# Designing a minibinder against a Methylophaga Rap1a immunity protein domain

The binder covered a mostly helical surface of a Rap1a immunity protein domain-containing protein from Methylophaga sp. Small alanines and exposed aromatic rings made up much of this patch, with lysines around its edge. All structures and outcomes here were computed, and none was measured in an assay.

Target: MIGYTVSLDKICLLSLLIMPLTANSASTYSGDSLHKIYLEMRYLYQIGIDIHQRYDFSDPAQISACTFEVGHNATRAKNLIGATNRIEYPDKKALIASAWAVYACSNCKGETSACDSIPEQLKQIRNVIKEQRQTSEKD

Starting binder: QAFSISKFSSKLMKAGLAGAKIIVADNGGSGAKAILKELADYYSSAKKAGDSSDSSSFDKFMDLMMKLMKELESQ

Backbone model:
Amino acid sequence: MIGYTVSLDKICLLSLLIMPLTANSASTYSGDSLHKIYLEMRYLYQIGIDIHQRYDFSDPAQISACTFEVGHNATRAKNLIGATNRIEYPDKKALIASAWAVYACSNCKGETSACDSIPEQLKQIRNVIKEQRQTSEKD
Amino acid sequence: QAFSISKFSSKLMKAGLAGAKIIVADNGGSGAKAILKELADYYSSAKKAGDSSDSSSFDKFMDLMMKLMKELESQ
């Protein structure tokens, strides 16, 4: 059984794995997980805009140099995609799509235009975090 | 609700497809490549039809994307 109760119909990847309920899970709430997703998405977005400014991706040698510098971040971006699939979020499909966009934006084989929608998605995530915090403080 | 999927669906679909192409090229078997083709074909059809107005196009695209995610995990 999954270690923390989430809406099972919304988290397909959890049906493939048994996640233990642990003290770490008990101390984590949805707001913290969303905040971690936000920070990771922002970091990878910053990598993406930086490499698209510095490298000419029509040049195979520059793609190779870019990949040598930042290619290790591919695992982080894949983990971000998985994290968005596991979390509760109002517009989950848009969140998942945003993580795929971040993967492409931060990848040297990706199109520069993959970065275009990410700032608005980061804004939406930040608004959800702010609303959760305001609801908590009101109590 | 001020938040609308359809407002950004074309940009998100294009970016999502770009990410899918990269991951499948690096890690995908024949099953993942078949789903990627289906995804790319759907995007092309939606783009030609002027997909910016249709949230059902984004939903269908994301169903294929989630199918791809599941396929990649099972490989």
């Amino acid at each position: 059984m999954i270690g923390y109760t989430v809406s099972l119909d919304k988290i397909c990847l959890l049906s493939l794995l048994i996640m233990p309920l642990t003290a770490n899970s008990a101390s984590t709430y949805s707001g913290d997980s969303l905040h971690k997703i936000y920070l990771e998405m922002r970091y990878l977005y910053q990598i993406g805009i930086d490499i698209h400014q510095r490298y000419d991706f029509s040049d195979p040698a520059q793609i190779s140099a870019c990949t040598f510098e930042v290619g290790h971040n591919a695992t982080r971006a894949k983990n971000l995609i998985g994290a968005t699939n596991r979390i509760e979020y109002p517009d989950k499909k848009a969140l998942i799509a945003s993580a795929w966009a971040v993967y492409a934006c931060s990848n040297c084989k990706g199109e520069t235009s993959a970065c275009d929608s990410i700032p608005e998605q980061l804004k939406q995530i930040r608004n959800v975090i702010k609303e959760q915090r305001q609801t908590s403080e009101k109590d | 609700q001020a938040f609308s999927i359809s407002k950004f669906s074309s940009k998100l679909m294009k970016a999502g497809l770009a990410g899918a192409k990269i991951i499948v090229a690096d890690n995908g078997g024949s099953g993942a490549k078949a789903i990627l083709k289906e995804l790319a074909d759907y995007y092309s059809s939606a783009k030609k039809a002027g997909d910016s107005s249709d949230s059902s196009s984004f939903d269908k695209f994301m169903d294929l994307m989630m199918k791809l995610m599941k396929e990649l995990e099972s490989q």

The binder's first and third helices faced the target. Each variant was made from the best design so far, the incumbent, and compared with it. Residues numbered above 75 always belong to the target.

## 1. K11L

K11L was predicted to be neutral. Lys11, in the binder's first helix, only grazed target Ser117, and leucine did the same. So marginal a contact probably left little to gain from trading charge for a hydrophobic side chain. The starting design remained the incumbent.

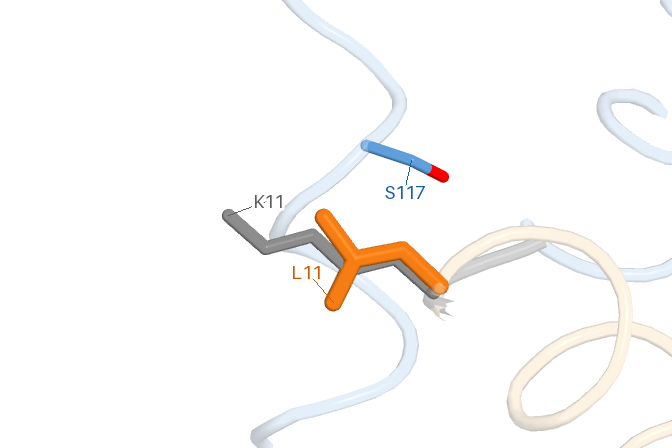
K11L near target Ser117, with the old side chain gray, the new one orange and target residues blue. These views use one predicted model apiece and draw its polar contacts as dashes; only those that persist from model to model count as bonds in the text.

## 2. M62L and L72Y

With M62L and L72Y, both in the third helix, computed binding went down sharply. Binder Met62 had rested against target Lys93, Ile96 and Ala97, whereas the shorter, branched leucine missed Ile96. Leu72 had only brushed target Trp100, while tyrosine lay against Lys78 and hydrogen-bonded to it. Binder Asp63 also lost its salt bridge to Lys93. Either replacement could have been responsible, and neither was kept.

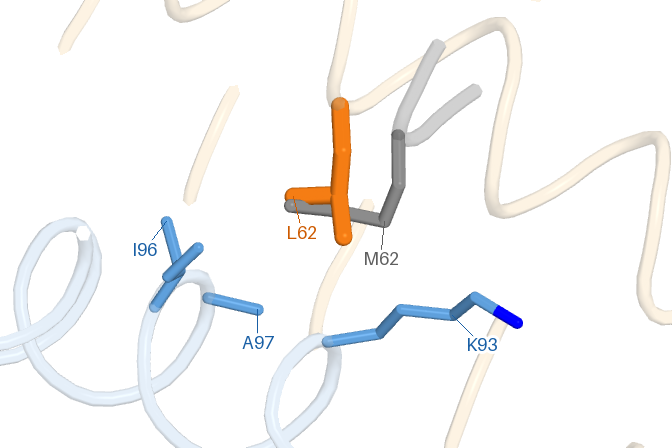
M62L beside target Lys93, Ile96 and Ala97.

## 3. I22Q

The I22Q variant was inferior by the score and was dropped. In the first helix, Ile22 had nestled among target Tyr103, Ala104, Asn107 and Lys109. Glutamine kept Tyr103 and Asn107 but lost the others. A polar amide presumably suited this niche less than a branched hydrocarbon, even though binder Asp26 gained a hydrogen bond to Tyr103.

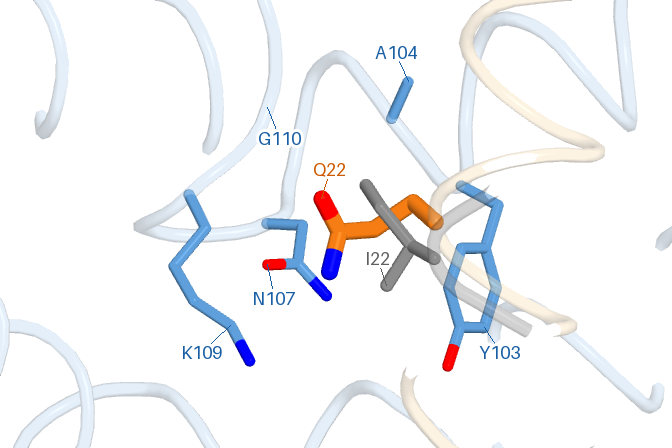
I22Q among target Tyr103, Ala104, Asn107 and Lys109.

## 4. A18E and I22L

A18E together with I22L came out ahead in the prediction. Binder Ala18, in the first helix, had scarcely reached target Ala104; glutamate lay against both Ala104 and Glu111. Leu22 preserved all of isoleucine's partners.

The longer side chain at 18 may have added useful packing, but it also brought a negative charge close to Glu111, and binder Asp26 lost its salt bridge to Lys109. The contacts thus explained the gain only partly, and neither replacement could be credited alone. Both went into the new incumbent.

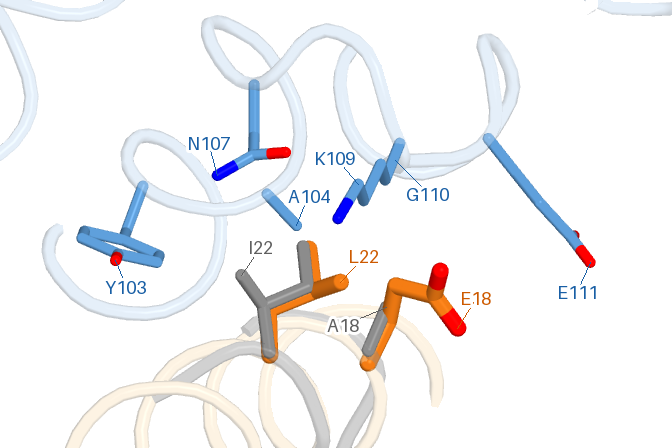
A18E and I22L near target Tyr103, Ala104, Lys109 and Glu111.

## 5. N27D and L68P

For N27D with L68P, the predicted effect was strongly negative. In the first helix, Asn27's hydrogen bond to target Lys78 became a salt bridge, ordinarily a reasonable exchange. In the third, proline gave up Leu68's faint contact with target Trp100, and the Asp63 salt bridge to Lys93 disappeared. Proline lacks the backbone NH that a helix needs, making it the likelier culprit, though the two were not separated. The incumbent stayed.

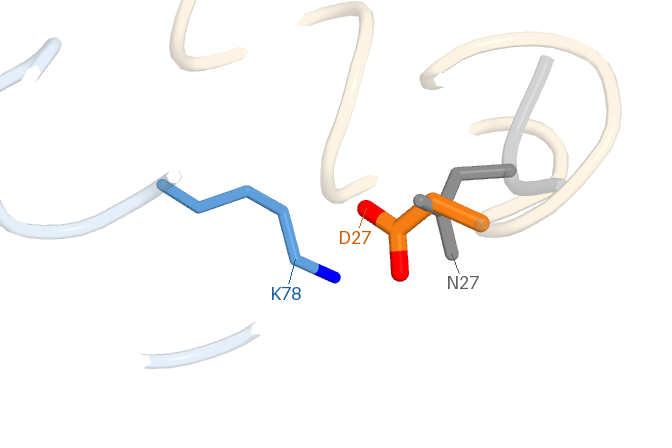
N27D beside target Lys78.

## 6. E18R and A20Q

E18R and A20Q were predicted to be severely deleterious, and both were discarded. Binder Glu18 had contacted target Ala104 and Glu111, and Ala20, also in the first helix, had sat against Trp100. The variant could not be placed reliably on the target, so its contacts could not be read. Arginine might have been expected to complement Glu111, but glutamine may have crowded Trp100.

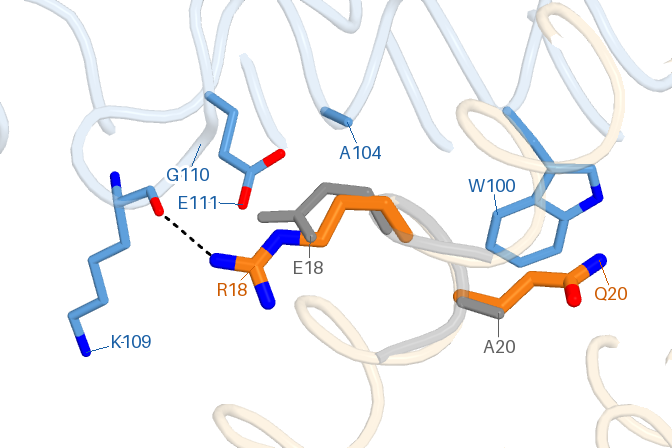
E18R and A20Q with target Trp100, Ala104 and Glu111.

## 7. E18F and F58Y

Combining E18F with F58Y left the design far behind in the prediction. Phe18 touched target Gly110 and Glu111 but no longer Ala104. In the third helix, Phe58 had covered target Lys93, Ala94 and Ala97, whereas tyrosine found no lasting contact. Its hydroxyl may have been unwelcome on that largely nonpolar surface, although Phe18 could have shared the blame. Neither was retained.

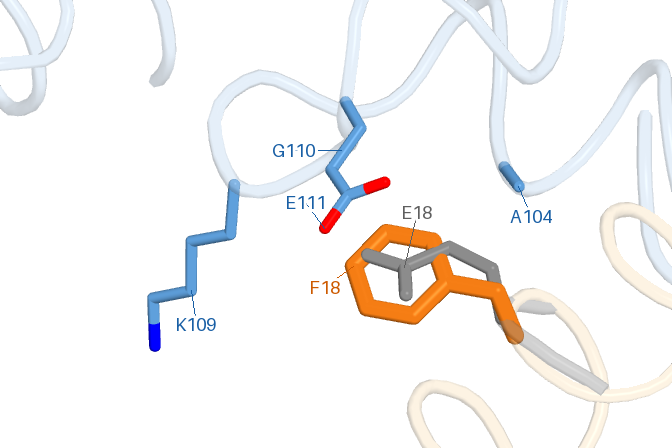
E18F near target Ala104, Gly110 and Glu111.

## 8. K14L

Computed binding went down with K14L, so lysine stayed. Lys14, in the first helix, had only skimmed target Ser113, and leucine made no stable contact. Binder Glu18 also lost Ala104, and Asn27 lost its hydrogen bond to Lys78. The helix may have shifted, but the local contacts did not explain why.

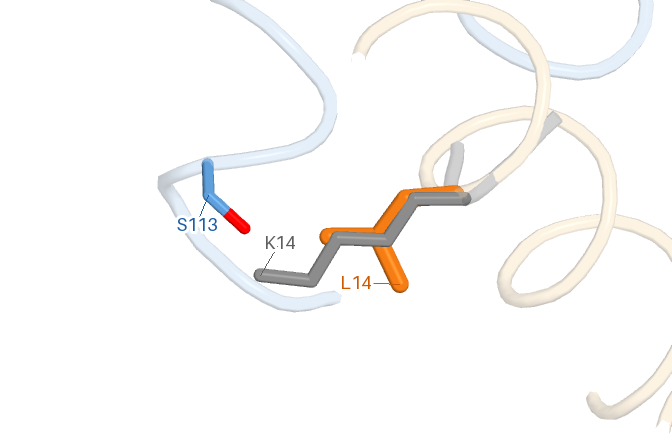
K14L near target Ser113.

## 9. F8W and L22T

The variant carrying F8W and L22T, both in the first helix, was markedly inferior by the score. Binder Phe8 had touched target Ser117 and Glu120; tryptophan retained only Glu120. Threonine at 22 lost Ala104 and Lys109, just as glutamine had, suggesting that it was too short or polar for the niche. The Glu18 contact with Ala104 and the Asn27 bond to Lys78 went too. The cost could not be divided between the replacements, and both were rejected.

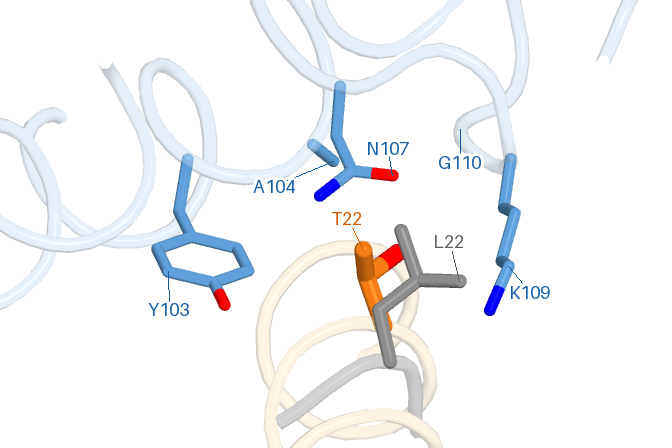
L22T among target Tyr103, Ala104, Asn107 and Lys109.

## 10. A15S and E18G

A15S plus E18G had a negative predicted effect. Serine kept binder Ala15's contacts with target Ala101 and Ala114 and added a hydrogen bond to the Ala114 backbone. Glycine at 18 removed the like-charge pairing with Glu111, but also the packing there, and hardly reached Ala104. Lost packing, glycine's poor helix propensity or a partly buried serine hydroxyl could each have contributed. The incumbent was unchanged.

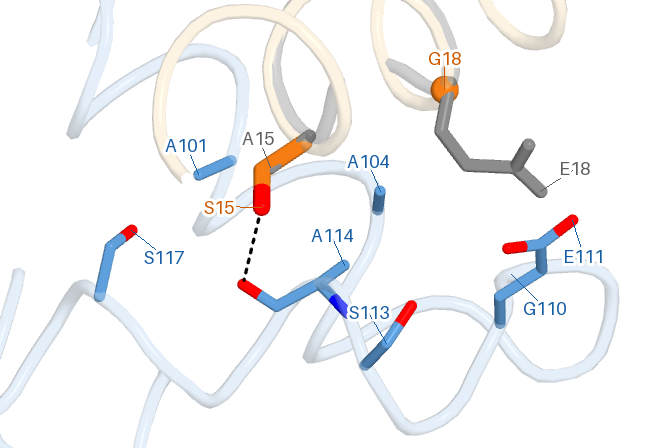
A15S and E18G near target Ala101, Ala104, Glu111 and Ala114.

## 11. G16W

G16W was predicted to be strongly deleterious. Gly16, in the first helix, had lightly touched target Ala97, Trp100 and Ala101. Tryptophan pressed against Ile96, Ala97 and Trp100, but its neighbours rearranged: binder Phe8 moved from Glu120 to Ala94 and Ala97, and Phe58 lost Ala94. Glycine had probably allowed a close approach that the bulky ring disrupted, and it was kept.

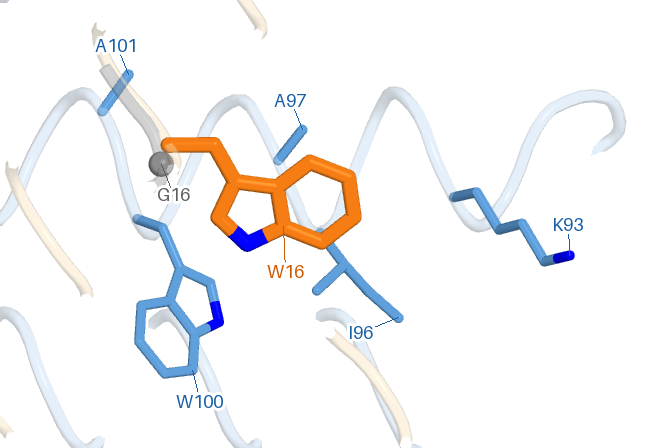
G16W against target Ile96, Ala97 and Trp100.

## 12. M69W

M69W proved superior by the score. In the incumbent's third helix, Met69 had contacted target Asn85 and Trp100. Tryptophan held both and extended to Ile81 and Gly82, while binder Leu68 settled against Trp100. A glycine leaves an open spot on a helix surface, which plausibly gave the broad indole ring room to lie down. This variant became the incumbent.

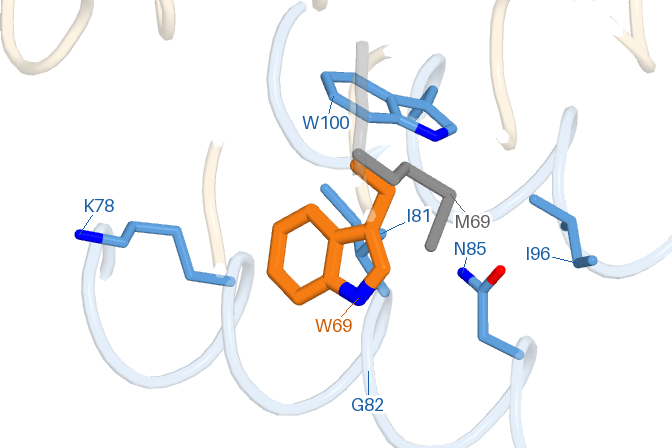
M69W against target Ile81, Gly82, Asn85 and Trp100.

## 13. L12A and A20F

With L12A and A20F, the design came out far behind in the prediction and was set aside. Binder Leu12 had covered target Ala94 and Ala97, and Ala20 had adjoined Trp100. No trustworthy bound arrangement emerged. Shrinking position 12 could have left a gap, and enlarging position 20 could have caused a clash, but the pair did not distinguish these causes.

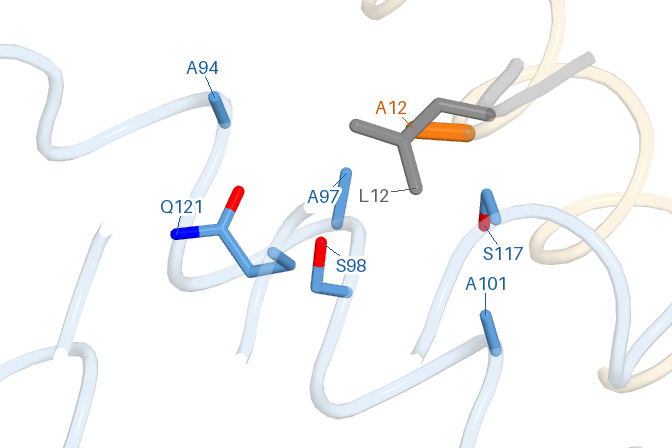
L12A near target Ala94, Ala97 and Ser98.

## 14. Q1L

Q1L left computed binding essentially unchanged. Gln1, in the binder's N-terminal loop, had no persistent target contact, and leucine merely brushed target Gln124. The chain end was probably too peripheral to matter, and the replacement was not carried forward.

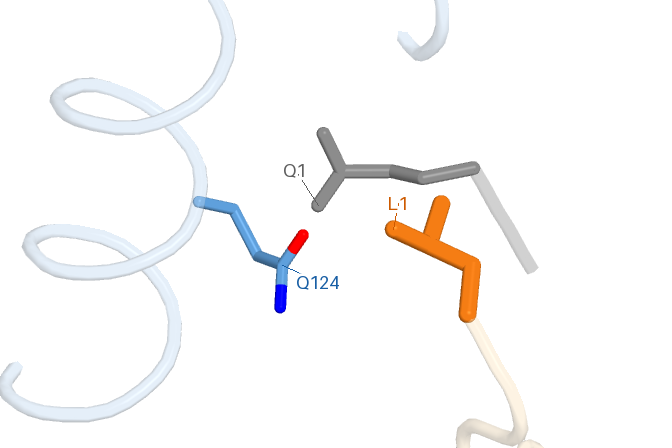
Q1L near target Gln124, with the old binder laid onto the new pose.

## 15. A20K

After A20K, computed binding went down steeply, so alanine stayed. Binder Ala20 had fitted against target Trp100, and with lysine there was no dependable model of the complex. This time position 20 was changed alone. Since the glutamine and phenylalanine variants had behaved the same way despite very different chemistry, lack of room was the simplest inference.

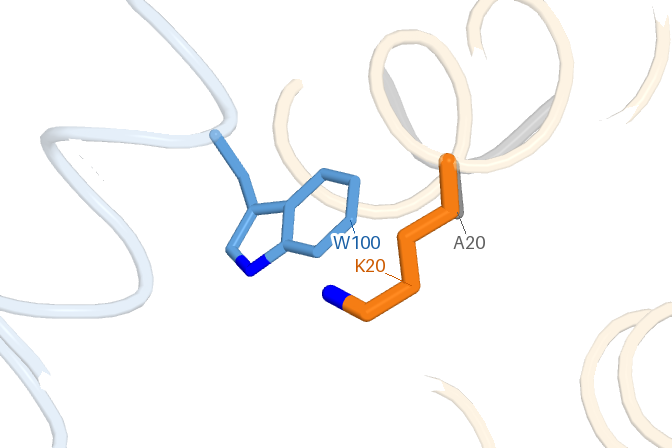
A20K beside target Trp100.

## 16. L22R and L68I

The predicted effect of L22R with L68I was large and negative. Binder Arg22 kept target Tyr103, Asn107 and Lys109, but lost Ala104 and placed a positive charge near Lys109. Ile68 touched target Trp100 as leucine had, while binder Trp69 lost Asn85. Repulsion and poorer packing at 22 were plausible causes, though beta-branched isoleucine might also have disturbed the third helix. Neither replacement was adopted.

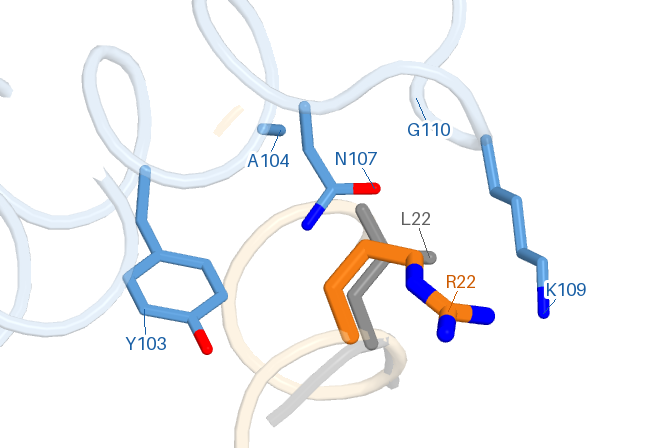
L22R among target Tyr103, Ala104, Asn107 and Lys109.

## 17. M65L

M65L finished level with the incumbent in the prediction. Methionine and leucine both lay against target Trp100 from the third helix, suggesting that either medium-sized hydrophobic side chain served. Met65 was retained.

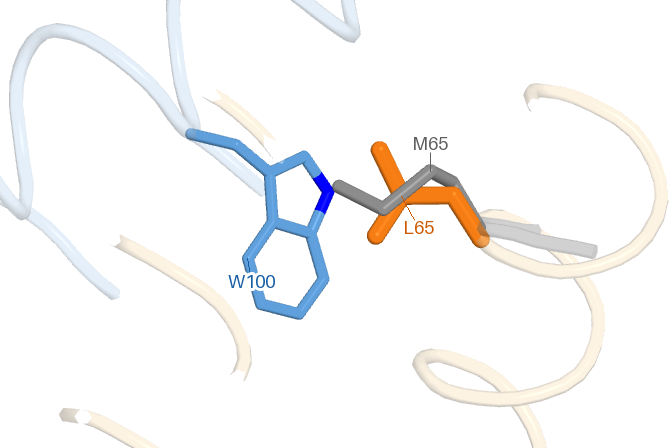
M65L against target Trp100.

## The best design and what the target wants

The best design was variant 12, carrying A18E, I22L and M69W. It was predicted to be far superior to the start, with a confidently modelled interface.

Final binder: QAFSISKFSSKLMKAGLEGAKLIVADNGGSGAKAILKELADYYSSAKKAGDSSDSSSFDKFMDLMMKLWKELESQ

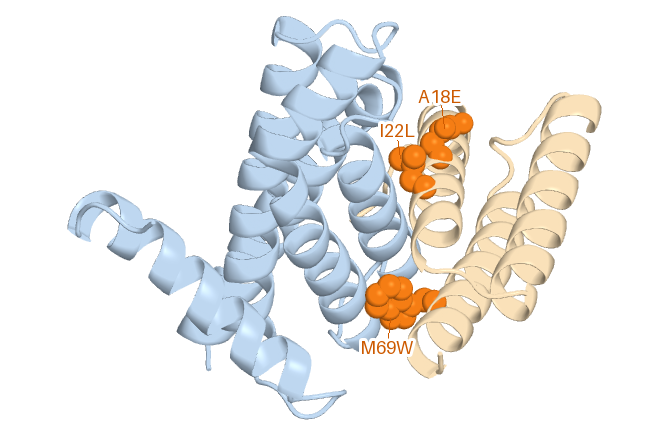
The final complex, with the target pale blue, the binder pale orange and side chains that differ from the start as orange spheres.

The predictions favored a hydrophobic cradle around target Trp100, built from binder Ala20, Ile23, Met65, Leu68 and Trp69. Size mattered by position: tryptophan suited 69, where it could spread toward Ile81 and Gly82, and methionine or leucine suited 65. Positions 16 and 20 were best left as glycine and alanine.

On one flank, the models favored leucine or isoleucine at binder position 22, reaching target Tyr103, Ala104, Asn107 and Lys109. Glu18 lay alongside, although its individual worth remained uncertain. On the other flank, binder Leu12, Phe58 and Met62 covered the patch around target Ala94, Ile96 and Ala97, while Ala15 fitted against Ala101 and Ala114. At the rim, binder Asp59 and Asp63 paired with target Lys93, and Asn27 hydrogen-bonded to Lys78.

The predictions argued against bulk at 16 or 20, polar or charged side chains at 22, leucine at 14 and, less certainly, proline within the third helix or tyrosine at 58. Leucine at the peripheral positions 1 and 11 offered no computed gain, and a new hydrogen bond or salt bridge was no guarantee of one.